Side-chain replacements in a nanobody against a putative pre-16S rRNA nuclease

The nanobody covers two parts of the surface of a putative pre-16S rRNA nuclease from the Parcubacteria group: an aromatic-rich loop and strand, and a group of helices near the C-terminus. All structures and binding outcomes here come from prediction, not experiment.

Target, possibly one domain of the protein: MKLLAIDWGEKRLGLAISQDEKWAFPWKVLEITGLTKAIEAISEIIEAEKIETLVIGLPIGLNGKDTEQTSRIREIVADLRNVLEVPVETVDERLTSEAAEKLNLESGKTKGPTDAVAAAQILETFLQQKNS

Starting nanobody: QVQLVESGGGLVQPGGSLRLSCAASGFTSSINQMAWFRQAPGKEREGVSWLKIDLGPTTYVDSVKDRFTISRHNANNTVYLQMNMLKPEDTAIYYCAALVKVLGGGPPFYIAYWGQGTQVTVSS

Folding the sequences together gives this model.
């Protein structure tokens, strides 16, 4: 099953892809200028890459409560579910590894898209939950 | 502490072919995946093909599927990208990446090491 994971930021979307449900690949970053254009870009990717499931990180607060950002992302998920023909799943971002974020930032030699690495961690978390 | 050196870029006509090479050195036993990314002018860097070192499948984004082939030589840490039926939209700097997978009690994550890149230009 082909999966696309999104780390949904204010100005950029980090994208990760899995072709075989076993491995996440930090794929690319999209610069966004609004929700409508972001949904169009995601729809084009889903068709072009034959994505079968979309995974979105939910930035739930450390105390387990929704923040304003959490609520915004939940609304985006609802909009995507109304428009897209593929399932839209979510992952609680508190379940992603903080060690991965620290190591990526400290390397100093990684010149690749850090938002794509965050999306890969979201996707790895989803795959781990699905396969447990 | 992984070093990557790409080679094989150049100028080619539409429909032509190029073979890129990426030699990895340093702590290469820790590498989980090798990948090719590209960055076209004015665009963000994007992955186009990747493979898992331990006999995993080779993978491609659909836009290069059936035109590009990623491979690895068994005796060394050299990865190749055979690019056939090249189009002007394939023009980009191509980067080799090595992904090191880290297991730390939670979901695994990746650290990426990058080469300097090699220019591919597809033009008549």
């Amino acid at each position: 099953m082909k999966l696309l994971a999104i780390d949904w930021g204010e100005k950029r979307l980090g994208l990760a892809i899995s072709q075989d449900e076993k491995w996440a690949f930090p794929w690319k970053v999209l610069e966004i200028t609004g929700l409508t254009k972001a949904i169009e870009a995601i729809s084009e990717i889903i068709e072009a890459e034959k994505i079968e499931t979309l995974v979105i990180g939910l930035p739930i607060g450390l105390n387990g409560k929704d923040t304003e950002q959490t609520s915004r992302i939940r609304e985006i998920v609802a909009d995507l579910r109304n428009v897209l023909e593929v399932p839209v799943e979510t992952v609680d971002e508190r379940l992603t590894s903080e060690a991965a974020e620290k190591l990526n930032l400290e390397s100093g030699k990684t010149k690749g898209p850090t938002d794509a690495v965050a999306a890969a961690q979201i996707l790895e978390t989803f795959l781990q939950q699905k396969n447990s | 502490q992984v070093q990557l050196v790409e080679s094989g870029g150049g100028l080619v006509q539409p429909g032509g072919s190029l073979r890129l090479s990426c030699a990895a050195s340093g702590f290469t036993s820790s590498i989980n995946q090798m990948a090719w990314f590209r960055q076209a002018p004015g665009k963000e860097r994007e992955g186009v093909s990747w493979l898992k070192i331990d006999l995993g499948p080779t993978t491609y984004v659909d836009s290069v599927k059936d035109r590009f082939t990623i491979s690895r030589h068994n005796a060394n840490n050299t990865v190749y990208l055979q690019m056939n039926m090249l189009k002007p939209e394939d023009t980009a700097i191509y980067y080799c990446a090595a992904l090191v997978k880290v297991l730390g009690g939670g979901p695994p994550f990746y650290i990426a090491y990058w080469g300097q890149g090699t220019q591919v230009t597809v033009s008549s």

Numbering is sequential along each chain, not by an antibody scheme. Residues belong to the nanobody unless identified as the target's. Each candidate is built from, and compared with, the current lead, initially the starting design.

1. Leu55Asp puts a negative charge at a CDR2 position with no steady target contact. The replacement is predicted to be neutral and is not kept. Aspartate also makes no lasting contact, which probably explains the tolerance.

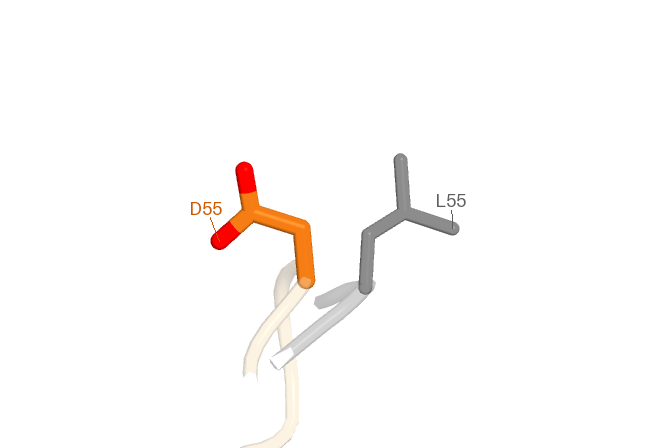
Leu55Asp, with no target residue near enough to draw; close-ups show the old side chain in gray, the new in orange and target residues in blue. Dashes in these pictures mark polar contacts in a single prediction; the text counts only contacts that most of the models share.

2. Phe109Leu shrinks a CDR3 side chain resting against target Ala100, Leu103 and Gln121. The predicted effect is positive, and this candidate becomes the current lead. Leucine lies against target Thr96, Ala99 and Leu103, while Pro57 in CDR2 reaches target Trp23. The smaller group may fit the helix better and let the whole nanobody settle differently.

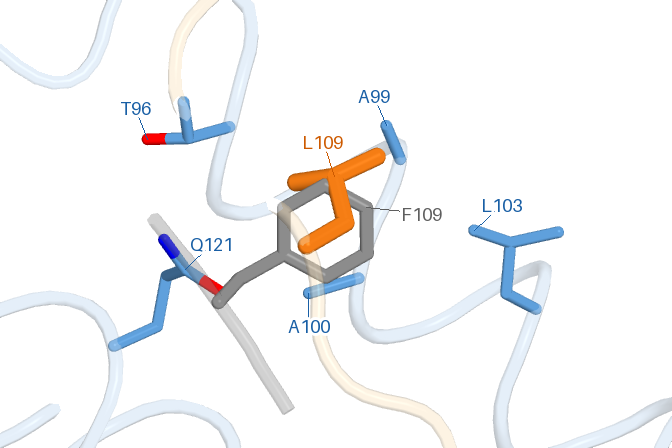
Phe109Leu near target Thr96, Ala99, Ala100, Leu103 and Gln121, with the old binder overlaid on the new pose.

3. Trp50Phe alters a CDR2 residue that touches target Ile17, Phe25, Pro26 and Trp27 and hydrogen-bonds to the backbone of that proline. The candidate scores below the current lead. Phenylalanine loses the hydrogen bond and target Ile17, suggesting that the indole's NH and breadth are useful here.

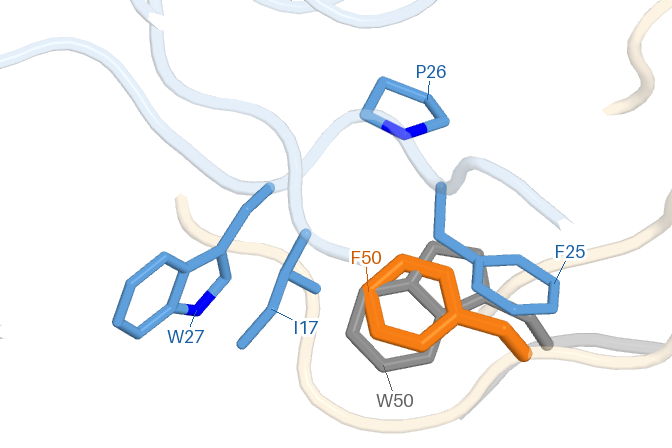
Trp50Phe beside target Ile17, Phe25, Pro26 and Trp27.

4. Gln33Ile and Lys52Met are made together. Gln33, in CDR1, touches target Phe25; Lys52 touches target Trp23 and Phe25. The pair is predicted to be strongly deleterious. Both new side chains keep those partners, but Tyr110 and Ala112 lose backbone hydrogen bonds to target Asn104. The local contacts offer no explanation, and neither replacement can be singled out.

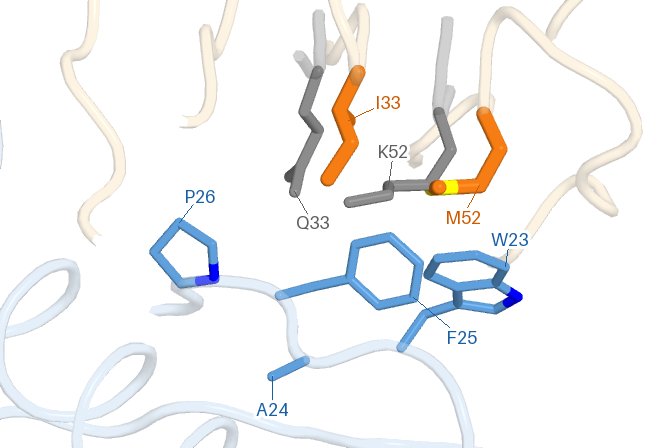
Gln33Ile and Lys52Met near target Trp23, Ala24, Phe25 and Pro26.

5. Tyr113Val removes a CDR3 ring that leans on target Ser107. The predicted effect is negative. Valine makes no steady contact, probably because it is too short, and framework Arg45 loses its hydrogen bond to the backbone of target Lys111.

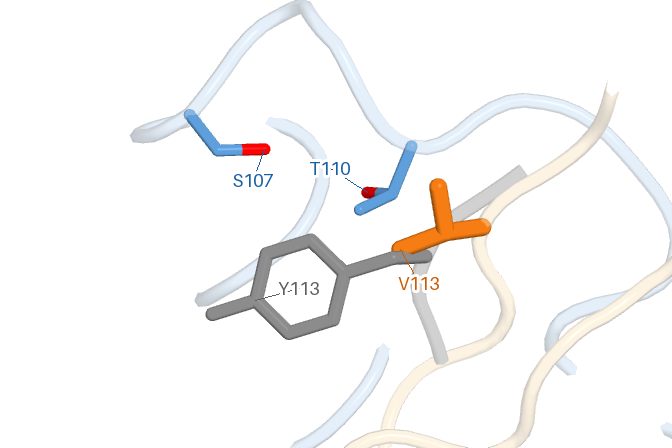
Tyr113Val near target Ser107 and Thr110.

6. Trp50Asn puts a small amide in place of the indole lying along target Phe25 to Trp27. This candidate scores far below the current lead. Asparagine touches only target Trp23 and Phe25. Although it can donate hydrogen bonds, it does not reproduce the one to target Pro26, and it likely covers too little nonpolar surface.

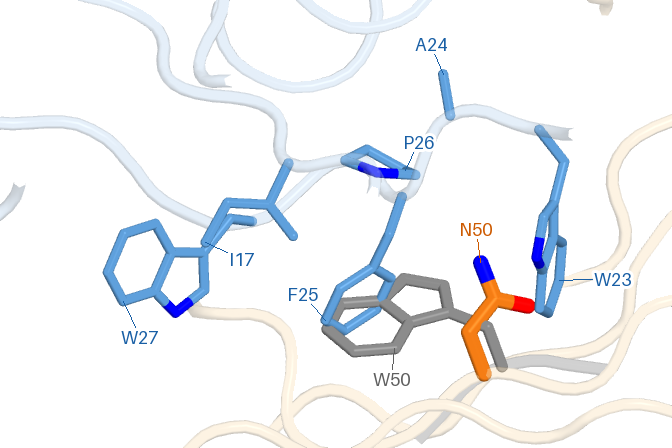
Trp50Asn with target Ile17 and Trp23 through Trp27.

7. Leu99Gln makes a polar residue of the CDR3 leucine that sits against target Pro26. The predicted effect is strongly negative. Glutamine leaves the proline and only grazes target Ala120. An amide is presumably a poor partner for the proline's hydrocarbon ring.

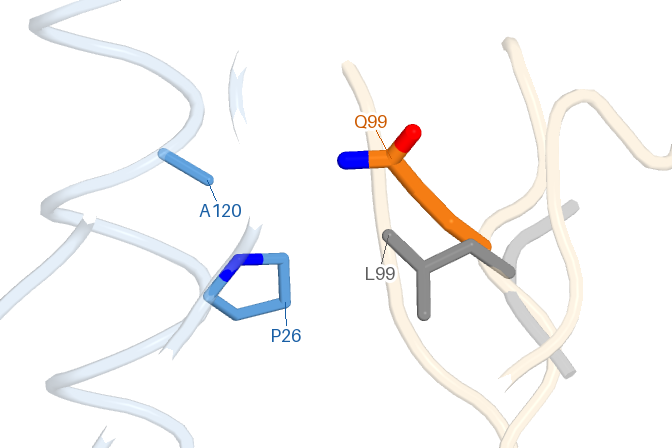
Leu99Gln with target Pro26 and Ala120.

8. Pro108Arg changes a CDR3 residue whose backbone hydrogen-bonds to target Gln121. The replacement is predicted to be deleterious. Arginine touches target Glu124 without forming a salt bridge, and backbone bonds to target Gln121 and Asn104 are lost. Proline's rigidity may hold the loop in a suitable shape.

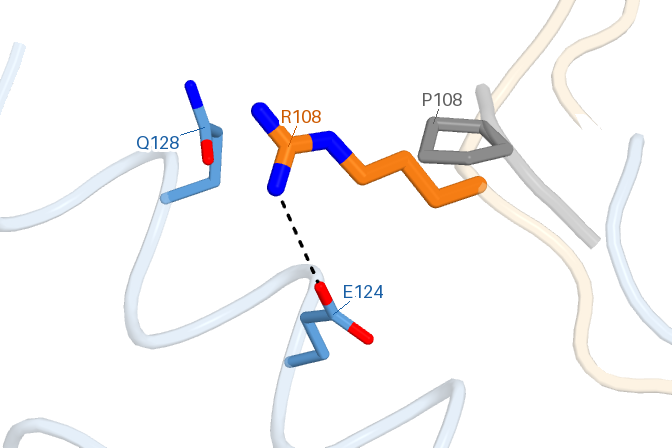
Pro108Arg near target Glu124 and Gln128.

9. Trp50Val substitutes a short, branched side chain for the ring bonded to target Pro26. The predicted effect is strongly negative. No reliable binding arrangement emerges, so new contacts cannot be assigned. Alongside phenylalanine and asparagine, valine suggests that this position needs tryptophan's combination of size and hydrogen bonding.

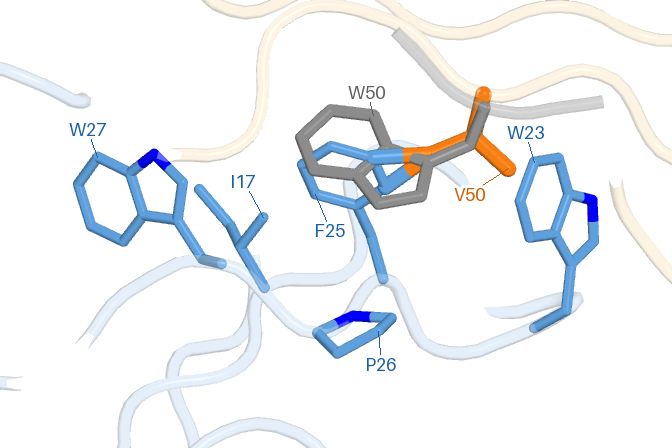
Trp50Val with target Ile17, Trp23, Phe25, Pro26 and Trp27.

10. Gln33Leu exchanges the amide beside target Phe25 for a hydrocarbon. The candidate scores below the current lead. Leucine keeps that contact, but CDR3 again loses backbone bonds to target Asn104. Glutamine's polar tip may matter, though the contacts do not show how.

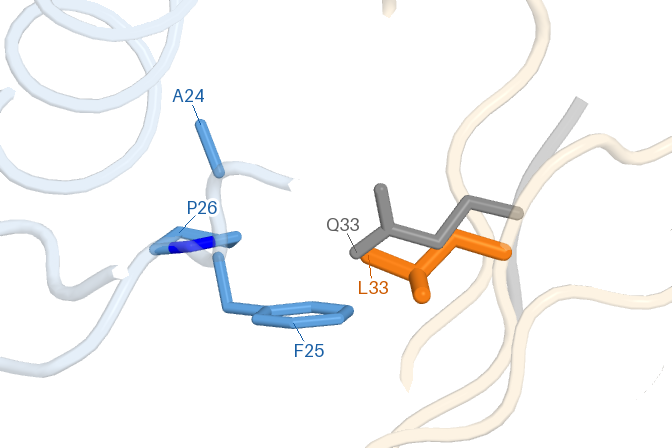
Gln33Leu near target Ala24, Phe25 and Pro26.

11. Ile111Asp introduces a charge where CDR3 presses against target Leu103. It is predicted to be deleterious. Aspartate only brushes the leucine. A carboxylate is costly to strip of water and probably gains little from this nonpolar neighbor.

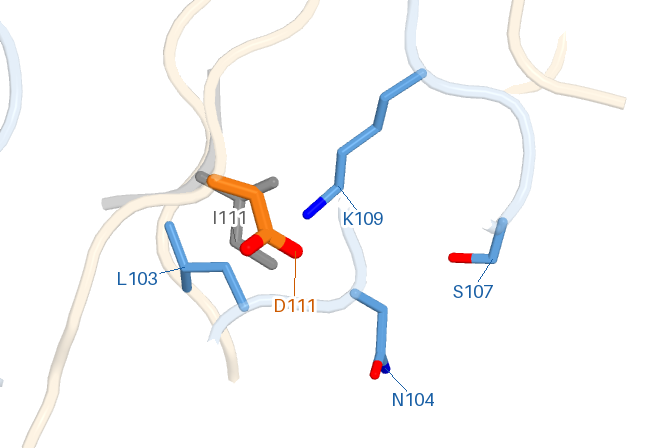
Ile111Asp near target Leu103, Asn104, Ser107 and Lys109.

12. Leu55Glu is combined with Ala112Leu. In the current lead, Leu55 touches target Trp23, and the Ala112 backbone hydrogen-bonds to target Asn104 and Ser107. The pair is predicted to be neutral and is set aside. Glutamate keeps the tryptophan contact, while Leu112 trades its backbone bonds for contact with target Val117. Gains and losses may cancel.

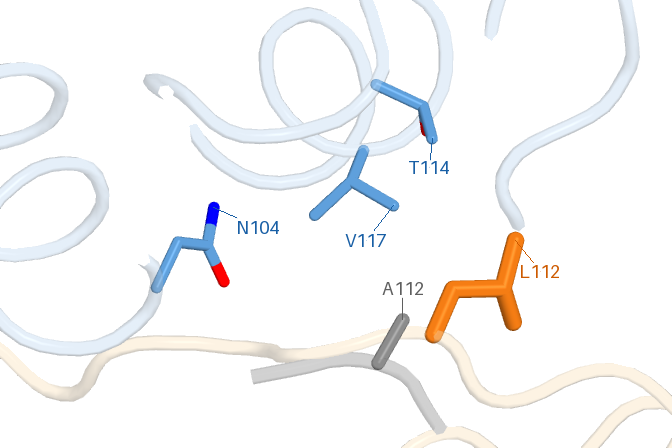
Ala112Leu near target Asn104, Thr114 and Val117.

13. Lys52Ser shortens the side chain lying against target Trp23 and Phe25. The candidate scores level with the current lead, which stands. Serine retains only the tryptophan contact, so neither lysine's length nor its charge appears essential.

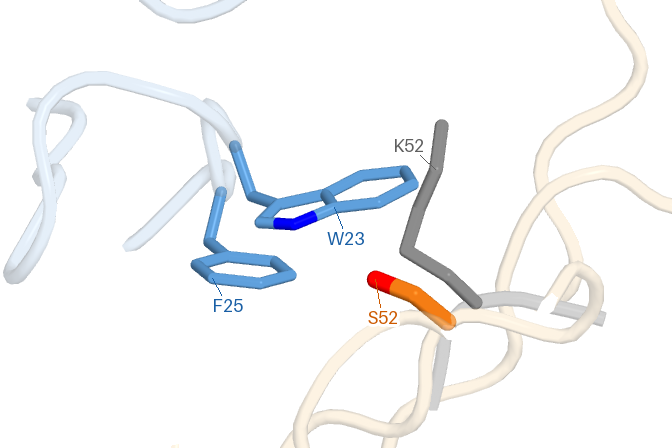
Lys52Ser beside target Trp23 and Phe25.

14. Tyr110Phe removes a hydroxyl from CDR3. The tyrosine lies against target Glu124 and hydrogen-bonds to it, while its backbone bonds to target Asn104 and Gln121. The replacement is predicted to be beneficial and is carried forward. Phenylalanine gives up the glutamate hydrogen bond, keeps the backbone bonds and the packing, and adds target Ala120. Closer nonpolar contact may outweigh the lost bond.

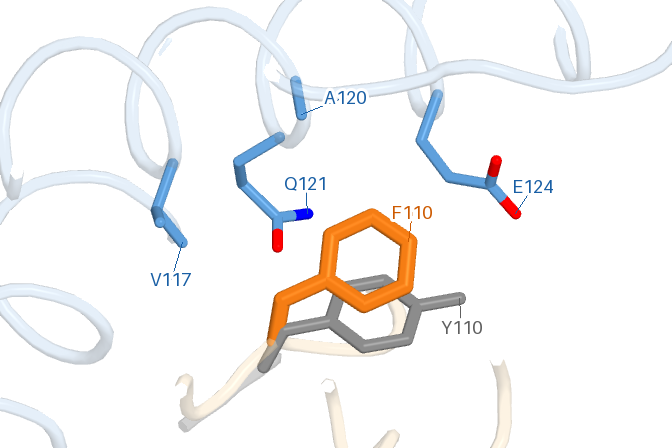
Tyr110Phe with target Val117, Ala120, Gln121 and Glu124.

15. Pro57Leu and Pro107Thr replace prolines that touch target Trp23 and Thr96, respectively. This candidate scores above the current lead and takes its place. Thr107 keeps the same partner, whereas Leu57 spans target Lys22 and Trp23. Gln33, Trp50 and Thr59 also gain contact with that tryptophan, as Gln33 and Lys52 leave target Phe25. Enclosing the tryptophan more fully may help, but this comparison cannot divide the credit.

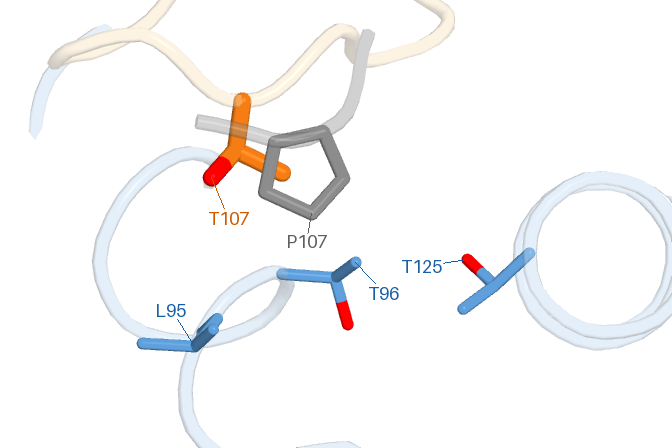
Pro107Thr near target Leu95, Thr96 and Thr125.

16. Leu57Pro restores proline at the position touching target Lys22 and Trp23, leaving Thr107 in place. The predicted effect is negative. The lysine contact disappears, and Gln33, Trp50 and Thr59 withdraw from the tryptophan. Leu57 therefore appears to contribute in its own right; the value of Thr107 remains uncertain.

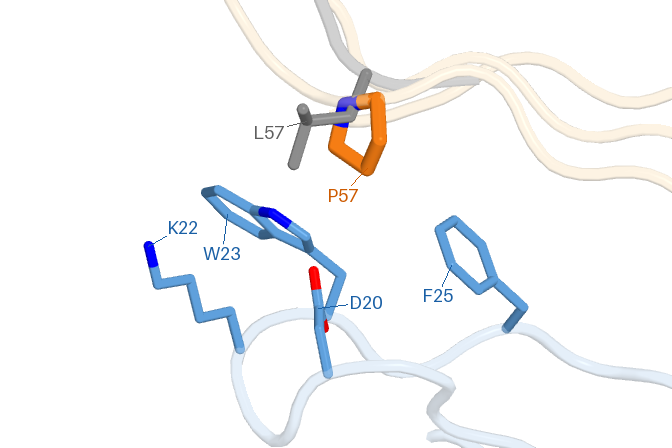
Leu57Pro near target Asp20, Lys22, Trp23 and Phe25.

17. Leu57Ile places an isomer of leucine against the same target Lys22 and Trp23. The candidate scores below the current lead. Like proline, isoleucine touches only the tryptophan, and Gln33, Trp50 and Thr59 lose hold of that ring. Since the isomers are similarly hydrophobic, shape is the likely difference.

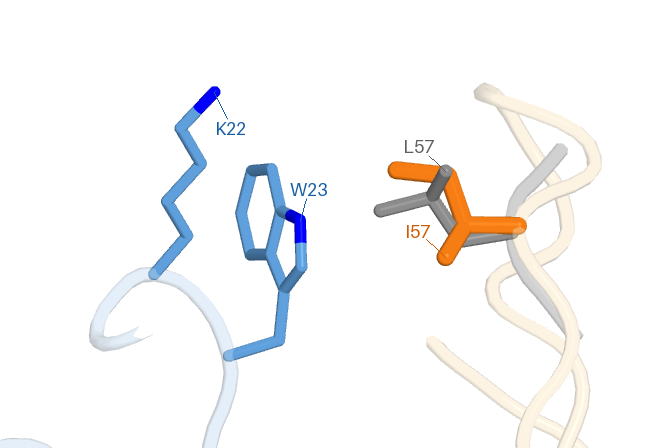
Leu57Ile beside target Lys22 and Trp23.

The best design overall is candidate 15, carrying Pro57Leu, Pro107Thr, Phe109Leu and Tyr110Phe. It scores far above the starting nanobody, and its interface is predicted with confidence.

Final nanobody: QVQLVESGGGLVQPGGSLRLSCAASGFTSSINQMAWFRQAPGKEREGVSWLKIDLGLTTYVDSVKDRFTISRHNANNTVYLQMNMLKPEDTAIYYCAALVKVLGGGTPLFIAYWGQGTQVTVSS

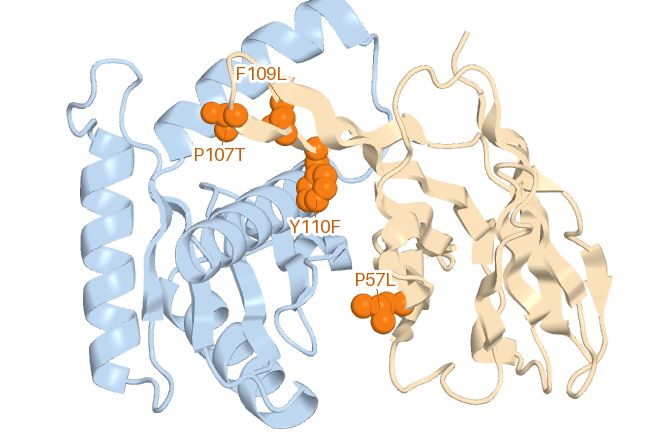
The final complex, with the target in pale blue, the nanobody in pale orange and side chains that differ from the start as orange spheres.

On the target's loop and strand, from Lys22 to Trp27, the predictions favor broad, well-shaped nonpolar contact. This comes from tryptophan at nanobody position 50, hydrogen-bonded to the backbone of target Pro26, leucine at 99 against that proline, and leucine at 57 over target Lys22 and Trp23. Glutamine is preferred to leucine at 33, and in the final model it bonds to the backbone of target Ala24. Positions 52 and 55 appear more permissive.

On the target's helices, the predictions favor leucine at nanobody position 109 near target Ala99 and Ala100, phenylalanine at 110 against target Ala120 and Glu124, and isoleucine at 111 against target Leu103. They also favor keeping Tyr113, along with Pro108, whose backbone bonds to target Gln121. They argue against smaller residues at 50 or 113, polar or charged groups at 99 or 111, arginine at 108, and proline or isoleucine at 57.